The target is a bacterial MaoC-like domain-containing protein: MELNIGQCASISKTITGEDIERFAEVVEDRNPVHLDDQYAKQTIFKKRIAHGMLGAGLISAVIGTKLPGPGTIYLSQTLKFTAPVYIGDHITAEVTVKNIRKDKGIISLDTVVVNQDKKHVIQGEAVVMHR

The starting antibody Fv, with its heavy and light chains each numbered sequentially: VH: QVQLVQSGAEVKKPGASVKVSCKASGYTFTSLAIHWVRQAPGQGLEWMGYIKPRNGRTKYNEKFRGKATMTSDTSASTAYMELSSLRSDDTAVYYCARSGSYTGAFGYWGQGTTVTVSS VL: DIVMTQSPSTLSASVGDRVTITCKASQDVLFFLAWYQQKPGKAPKLLISDADSLESGVPSRFSGSGSGTEFTLTISSLQPDDFATYFCQQNLRSHQTFGQGTKLEIK

Backbone model:
């Protein structure tokens, strides 16, 4: 596989209540801020929010399926959650190649998630291996 | 053949703003980020941030958030960095830089733009 | 932020000497370490990328080594053109950081 600095790929998804409920079930994160409208109303968010890690999962989807794609091994991932994701938000994960160590198959990636208003909801960096 | 050519030196008073340009040639401008690096007199190099011309996305060193604004004009193959509310400690040489195609190290640098802020 | 610390800050040497400059990262940067040469009034010039990869057009007397947190730039036989300031840089992270510099002076 031939990779270049600056190469990018993305995946978009509209987040639904069902997505949040299924994610909560799978990962056992049942914090009521994600699942209970009345509870969430009383928080600073005023509405239910998606798990930050649900949005981060879209980064993994880009890395594992598009760039570098199949055969990629995740080594590390940093995440900063910079805005909430609400039900109905359309989020886009974008991955950009920052650095490559070709002889080791190690790749450094810029990983972000933005919403429909082009506001960052996640910023982060990944290191992966791909031969 | 890759060239980054910056705008000329600027002398400004405190409180003013300045916009430095970096015109790129010899490659597809939208394919790689343009980074900005500052060097105060007698000091080392300090990364300020980048802009991705493909989509206009930026990342800033937190120290310069609110001070620097990075933009680009893809039709002119030019990146810009604007400094606002200038202070004397903003006096520095400002470089634009680009990585290589196969390494993130900065293989290509503009010639530098000296910004002097004096009362 | 990953702090890059160079040693020594200033180095006095003679033409023909073997010199070594070190760079220490506060966190593991794997192999994503670059070395630059800068002369007064000029932009930095990339010498070494990815810890040990010599850039095209750079004389073979320059070499880099190291990984993780400790890195070395070596000039095997110092030439008059080599008196300059040298910087290391980590580029593993998007927030990139440089060492404070090493000024190499003629003795």

All structures and binding outcomes here come from computation, not from measurement.

In the computational model, does light S94R tighten or loosen the complex with the target?

Prediction: It loosens the complex, so the starting design remains the reference, the best so far. In CDR-L3, light S94 hydrogen-bonds to target K98 and makes a backbone hydrogen bond with target E125. The arginine variant has no reliable pose, perhaps because a long, positive side chain sits badly beside a lysine.

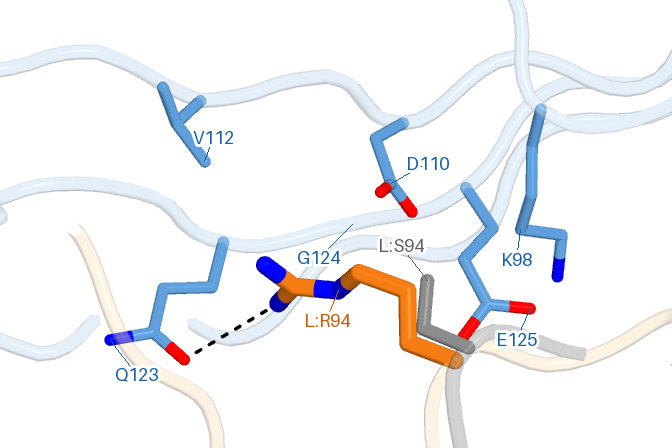
Light S94R, with the old side chain in gray, the new one in orange and target residues, including K98, D110 and E125, in blue. In every panel, a dashed line is a polar contact in that particular model; the description keeps to bonds found in a majority of the models.

Is the light F32W variant worth pursuing for binding?

Prediction: Yes, it is expected to bind better, and it becomes the reference. The CDR-L1 phenylalanine rests against target strand residues N99, I100, R101 and I106. Tryptophan keeps these and reaches target S108, while light F31 gains contact with target I106. The larger ring probably covers this patch more fully.

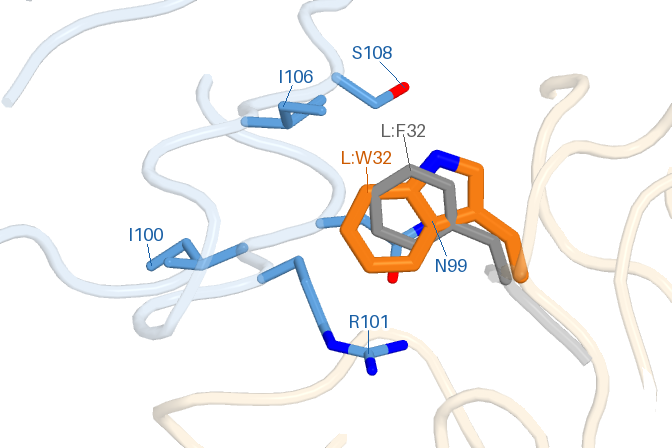
Light F32W beside target N99, I100, R101, I106 and S108.

What happens to binding in the light W32L variant?

Prediction: It likely drops sharply, so tryptophan stays. Where the indole ring lies across target N99, I100, R101, I106 and S108, leucine leaves the model without a convincing arrangement. Hydrophobic character alone seems unable to replace a broad, flat surface.

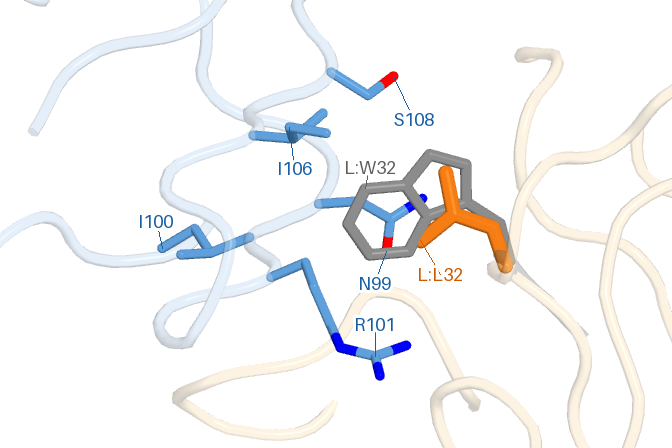
Light W32L laid onto the earlier design's pose, with target N99, R101, I106 and S108.

Does heavy G104R tighten or loosen the modelled complex?

Prediction: It loosens it greatly, and the swap is dropped. This CDR-H3 glycine makes a backbone hydrogen bond with target N99, whereas the arginine variant cannot be placed with confidence. A backbone this close to the target may leave little room for a side chain.

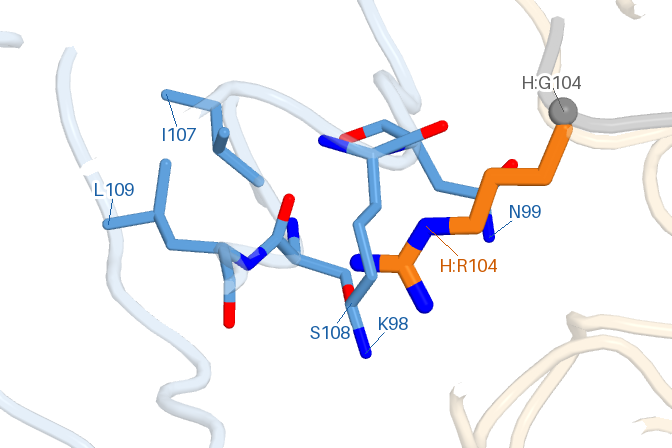
Heavy G104R overlaid on the earlier design's pose, near target K98, N99 and S108.

Is heavy S101L worth pursuing for binding?

Prediction: Not for binding, which is expected to stay about the same, so the reference keeps serine. Either residue in this CDR-H3 position hydrogen-bonds to target I5, backbone to backbone. That bond needs no particular side chain, which may explain the tolerance.

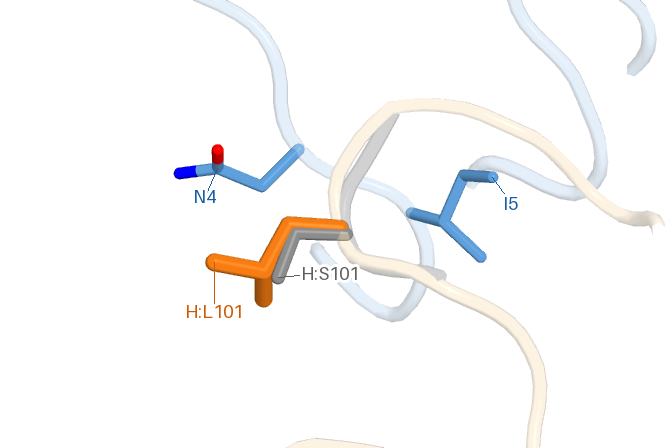
Heavy S101L next to target N4 and I5.

What happens to binding with light N91H?

Prediction: It likely goes up a great deal, and histidine joins light W32 in the reference. Like asparagine, it hydrogen-bonds from CDR-L3 to target N99 through both backbone and side chain. Elsewhere, heavy K59 gains a hydrogen bond to target Q123, heavy S101 loses its bond to target I5, and heavy Y102 leaves target K102. These shifts do not explain so large a gain.

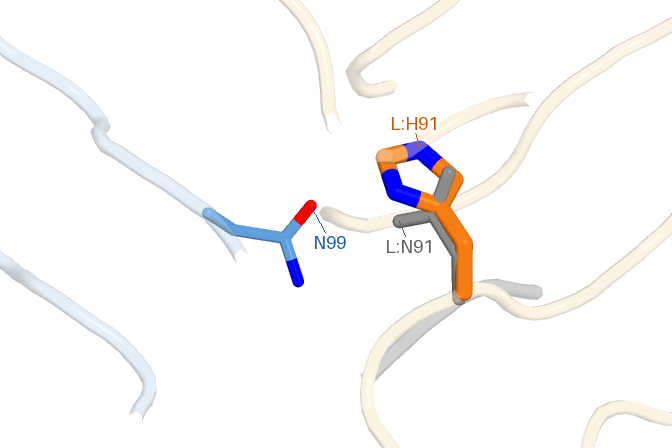
Light N91H beside target N99.

In the model, does heavy S31E tighten or loosen the complex?

Prediction: Neither; the complex is about as tight as before, and the reference stands. This CDR-H1 serine only grazes target I5 and G6, and glutamate just brushes G6. The position seems too peripheral for the added charge to matter.

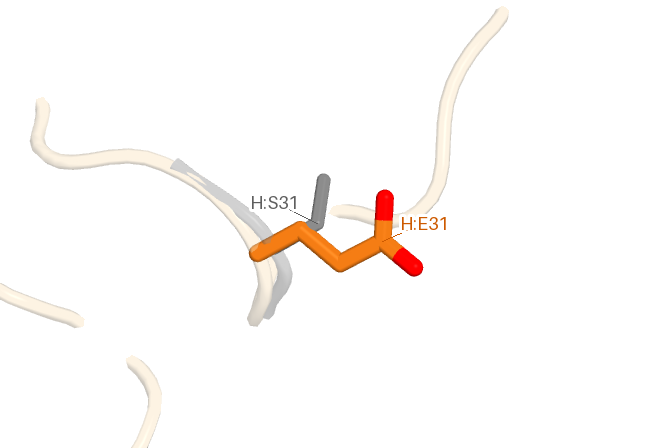
Heavy S31E, with no target residue close enough to be drawn.

Is the light L92N variant worth pursuing?

Prediction: No, it is expected to bind far worse, so leucine stays. The backbone hydrogen bond from this CDR-L3 position to target K98 survives, although heavy R57 loses its packing against target V114. The cost may come from putting a polar amide where a nonpolar side chain fits better.

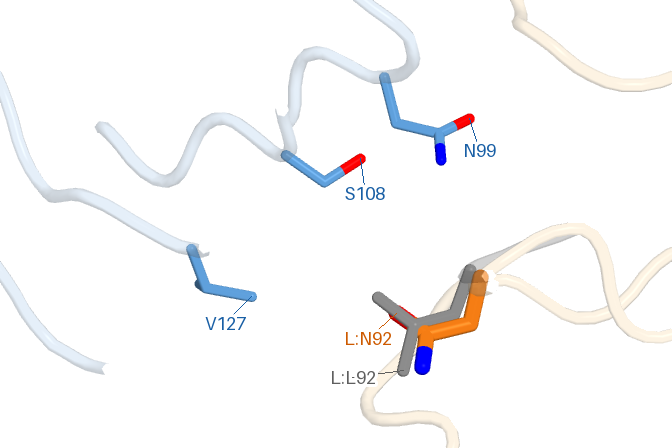
Light L92N among target N99, S108 and V127.

What happens to binding in the light W32Q variant?

Prediction: It likely falls steeply, and the swap is discarded. In the current reference, tryptophan leans on target N99 and R101; with glutamine, no dependable pose emerges. A flexible amide can offer hydrogen bonds, but presumably not the ring's packing surface.

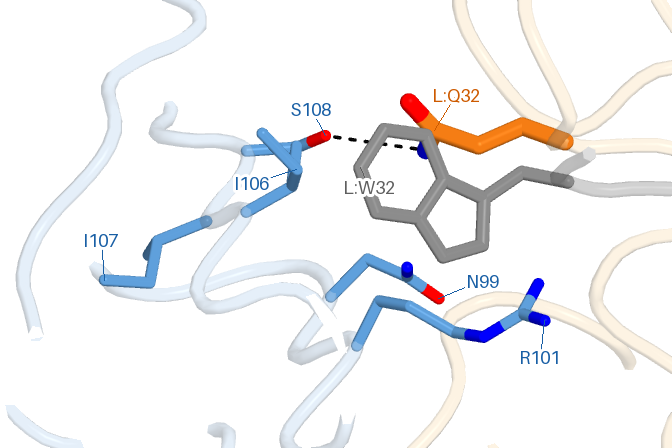
Light W32Q near target N99, R101 and I106.

Does heavy G104Q tighten or loosen the computed complex?

Prediction: It loosens it, so glycine remains. Glutamine keeps the backbone bond to target N99 and adds packing and a backbone bond with target K98, while heavy Y102 picks up target I100 and K102. However, hydrogen bonds from heavy Y50 to target D110 and from heavy N55 to target E94 disappear. As in the arginine round, making room for a side chain may disturb the wider fit.

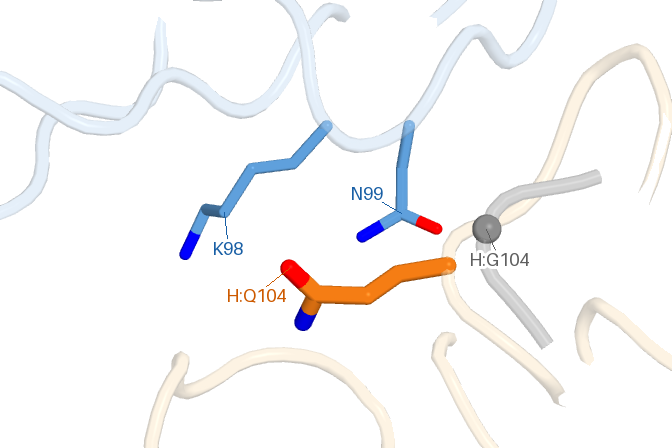
Heavy G104Q beside target K98 and N99.

Is light W32N worth pursuing for binding?

Prediction: No, modelled binding is much weaker, and the reference holds. Tryptophan's packing against target N99 and R101 gives way to an uncertain pose. Asparagine is polar and even shorter than glutamine, so it probably leaves the same patch uncovered.

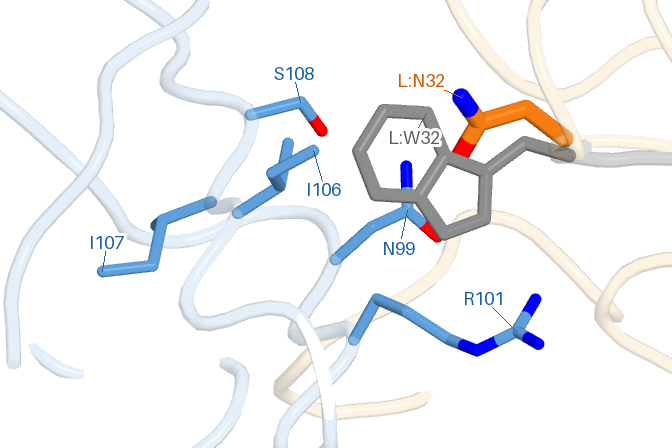
Light W32N placed on the earlier design's pose, with target N99, R101 and I106.

What happens to binding with heavy N55Y?

Prediction: It likely stays put, and the swap is not carried forward. In CDR-H2, asparagine hydrogen-bonds to target E94, while tyrosine packs against that residue instead. One kind of contact appears to make up for the other.

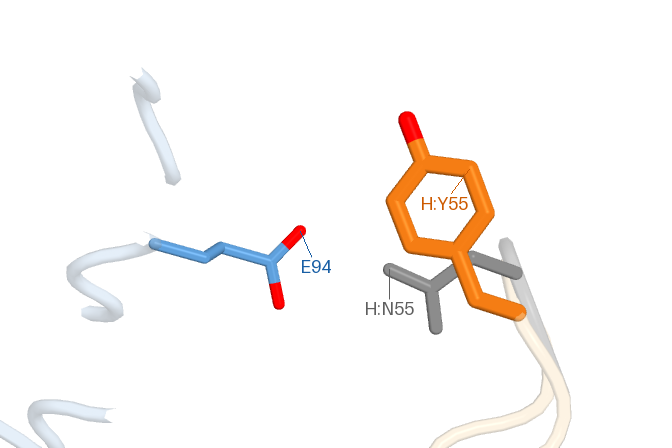
Heavy N55Y next to target E94.

In the model, does heavy K52N tighten or loosen the complex?

Prediction: Neither; it holds about as well, and lysine stays. This CDR-H2 lysine forms a salt bridge with target D110 and both touches and hydrogen-bonds to target T96. Asparagine makes no consistent contact. Perhaps the lysine's interactions only just repay the cost of pulling charged groups out of water.

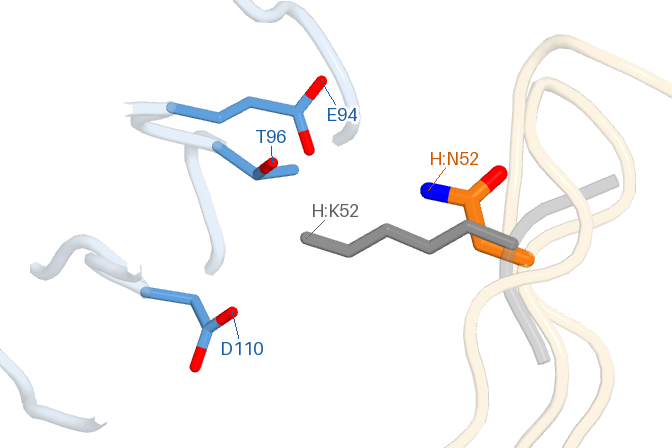
Heavy K52N near target E94, T96 and D110.

Is the light W32Y variant worth pursuing?

Prediction: No, it is expected to bind far worse, so tryptophan is retained. The packing against target N99 and R101 is replaced by a pose the model cannot settle. Since phenylalanine sits here in the starting design, ring size alone is an unlikely cause. Tyrosine's hydroxyl may be hard to accommodate, though the contacts cannot confirm it.

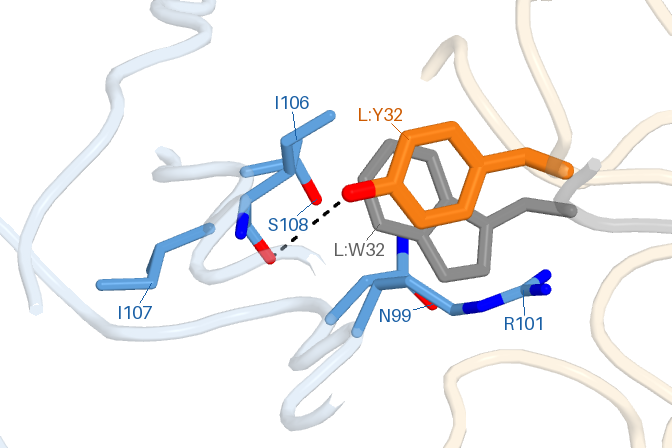
Light W32Y among target N99, R101, I106 and S108.

What happens to binding in the light L92F variant?

Prediction: It likely goes up, and phenylalanine enters the reference. The backbone bond to target K98 persists, and the ring adds packing against target S108 and V127. That nonpolar contact apparently outweighs the hydrogen bonds lost from heavy Y50 and light S94 to target D110, and from heavy G104 to target N99.

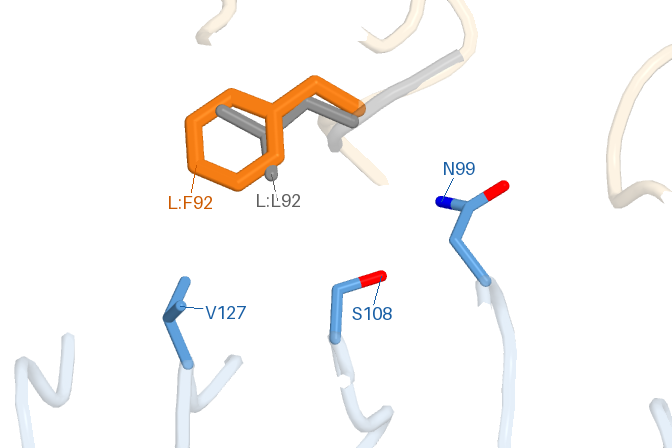
Light L92F beside target N99, S108 and V127.

Does light R93L tighten or loosen the modelled complex?

Prediction: It loosens it, so arginine stays in CDR-L3. Both residues lie against target E125. With leucine, heavy Y50 and light S94 even regain their bonds to target D110, and heavy K52 packs against target T96. The contacts do not explain the decline, but losing a positive charge beside a glutamate might.

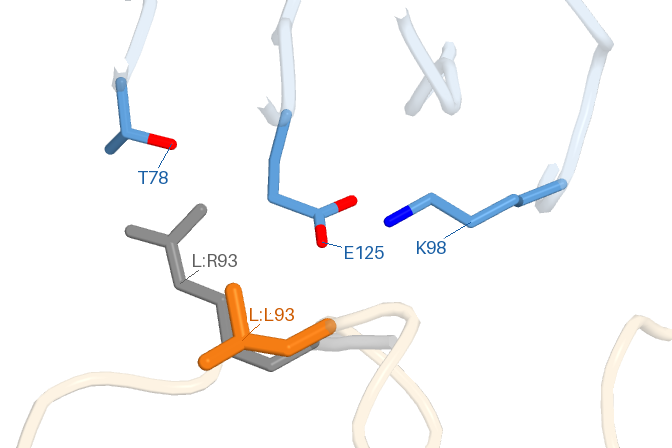
Light R93L near target T78, K98 and E125.

Is light H91N worth pursuing for binding?

Prediction: No, restoring the starting residue weakens computed binding, and histidine is kept. Asparagine retains the backbone bond to target N99 but loses the side-chain bond, while heavy K52 packs against target T96 and heavy S101 bonds to target I5 again. Both rounds at this position favor histidine, possibly because its ring fits target N99 better.

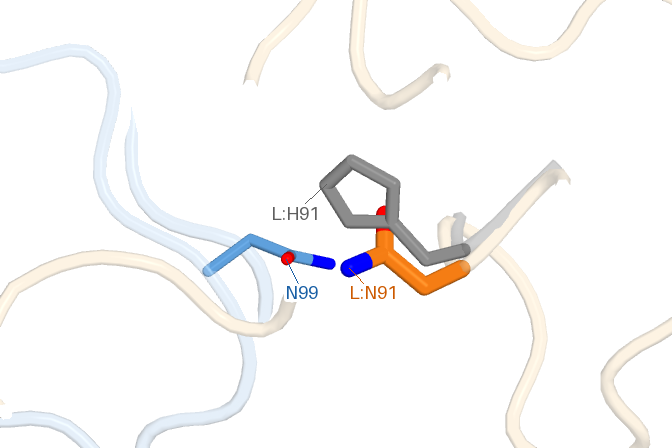
Light H91N next to target N99.

The best design overall carries light F32W, N91H and L92F, and is predicted to bind far better than the start, with a confidently modelled interface: VH: QVQLVQSGAEVKKPGASVKVSCKASGYTFTSLAIHWVRQAPGQGLEWMGYIKPRNGRTKYNEKFRGKATMTSDTSASTAYMELSSLRSDDTAVYYCARSGSYTGAFGYWGQGTTVTVSS VL: DIVMTQSPSTLSASVGDRVTITCKASQDVLFWLAWYQQKPGKAPKLLISDADSLESGVPSRFSGSGSGTEFTLTISSLQPDDFATYFCQQHFRSHQTFGQGTKLEIK

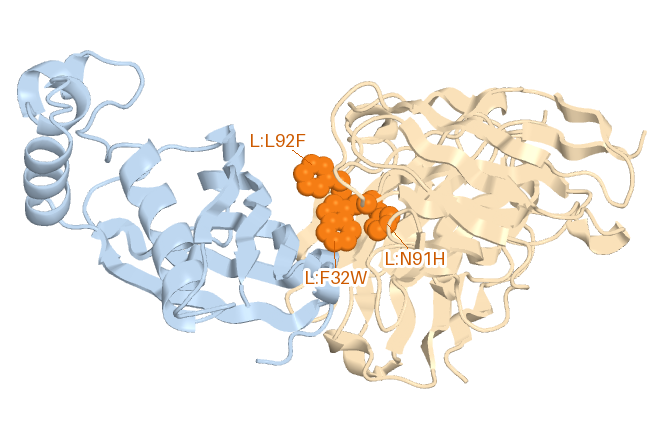
The whole final complex, with the target in pale blue, the binder in pale orange and side chains that differ from the start as orange spheres.

The predictions favor a binder whose light chain covers the target strands around N99, I106, S108 and V127 with rings. That means tryptophan at light 32 for broad packing, histidine at light 91 to hydrogen-bond with target N99, and phenylalanine at light 92 to reach target S108 and V127. They also favor keeping positive light R93 beside target E125, small light S94, and glycine at heavy 104.

The swaps tried at heavy 31, 52, 55 and 101 make little predicted difference, even when a salt bridge is lost. The model argues against leucine, glutamine, asparagine or tyrosine at light 32, asparagine at light 91 or 92, leucine at light 93, arginine at light 94, and long side chains at heavy 104.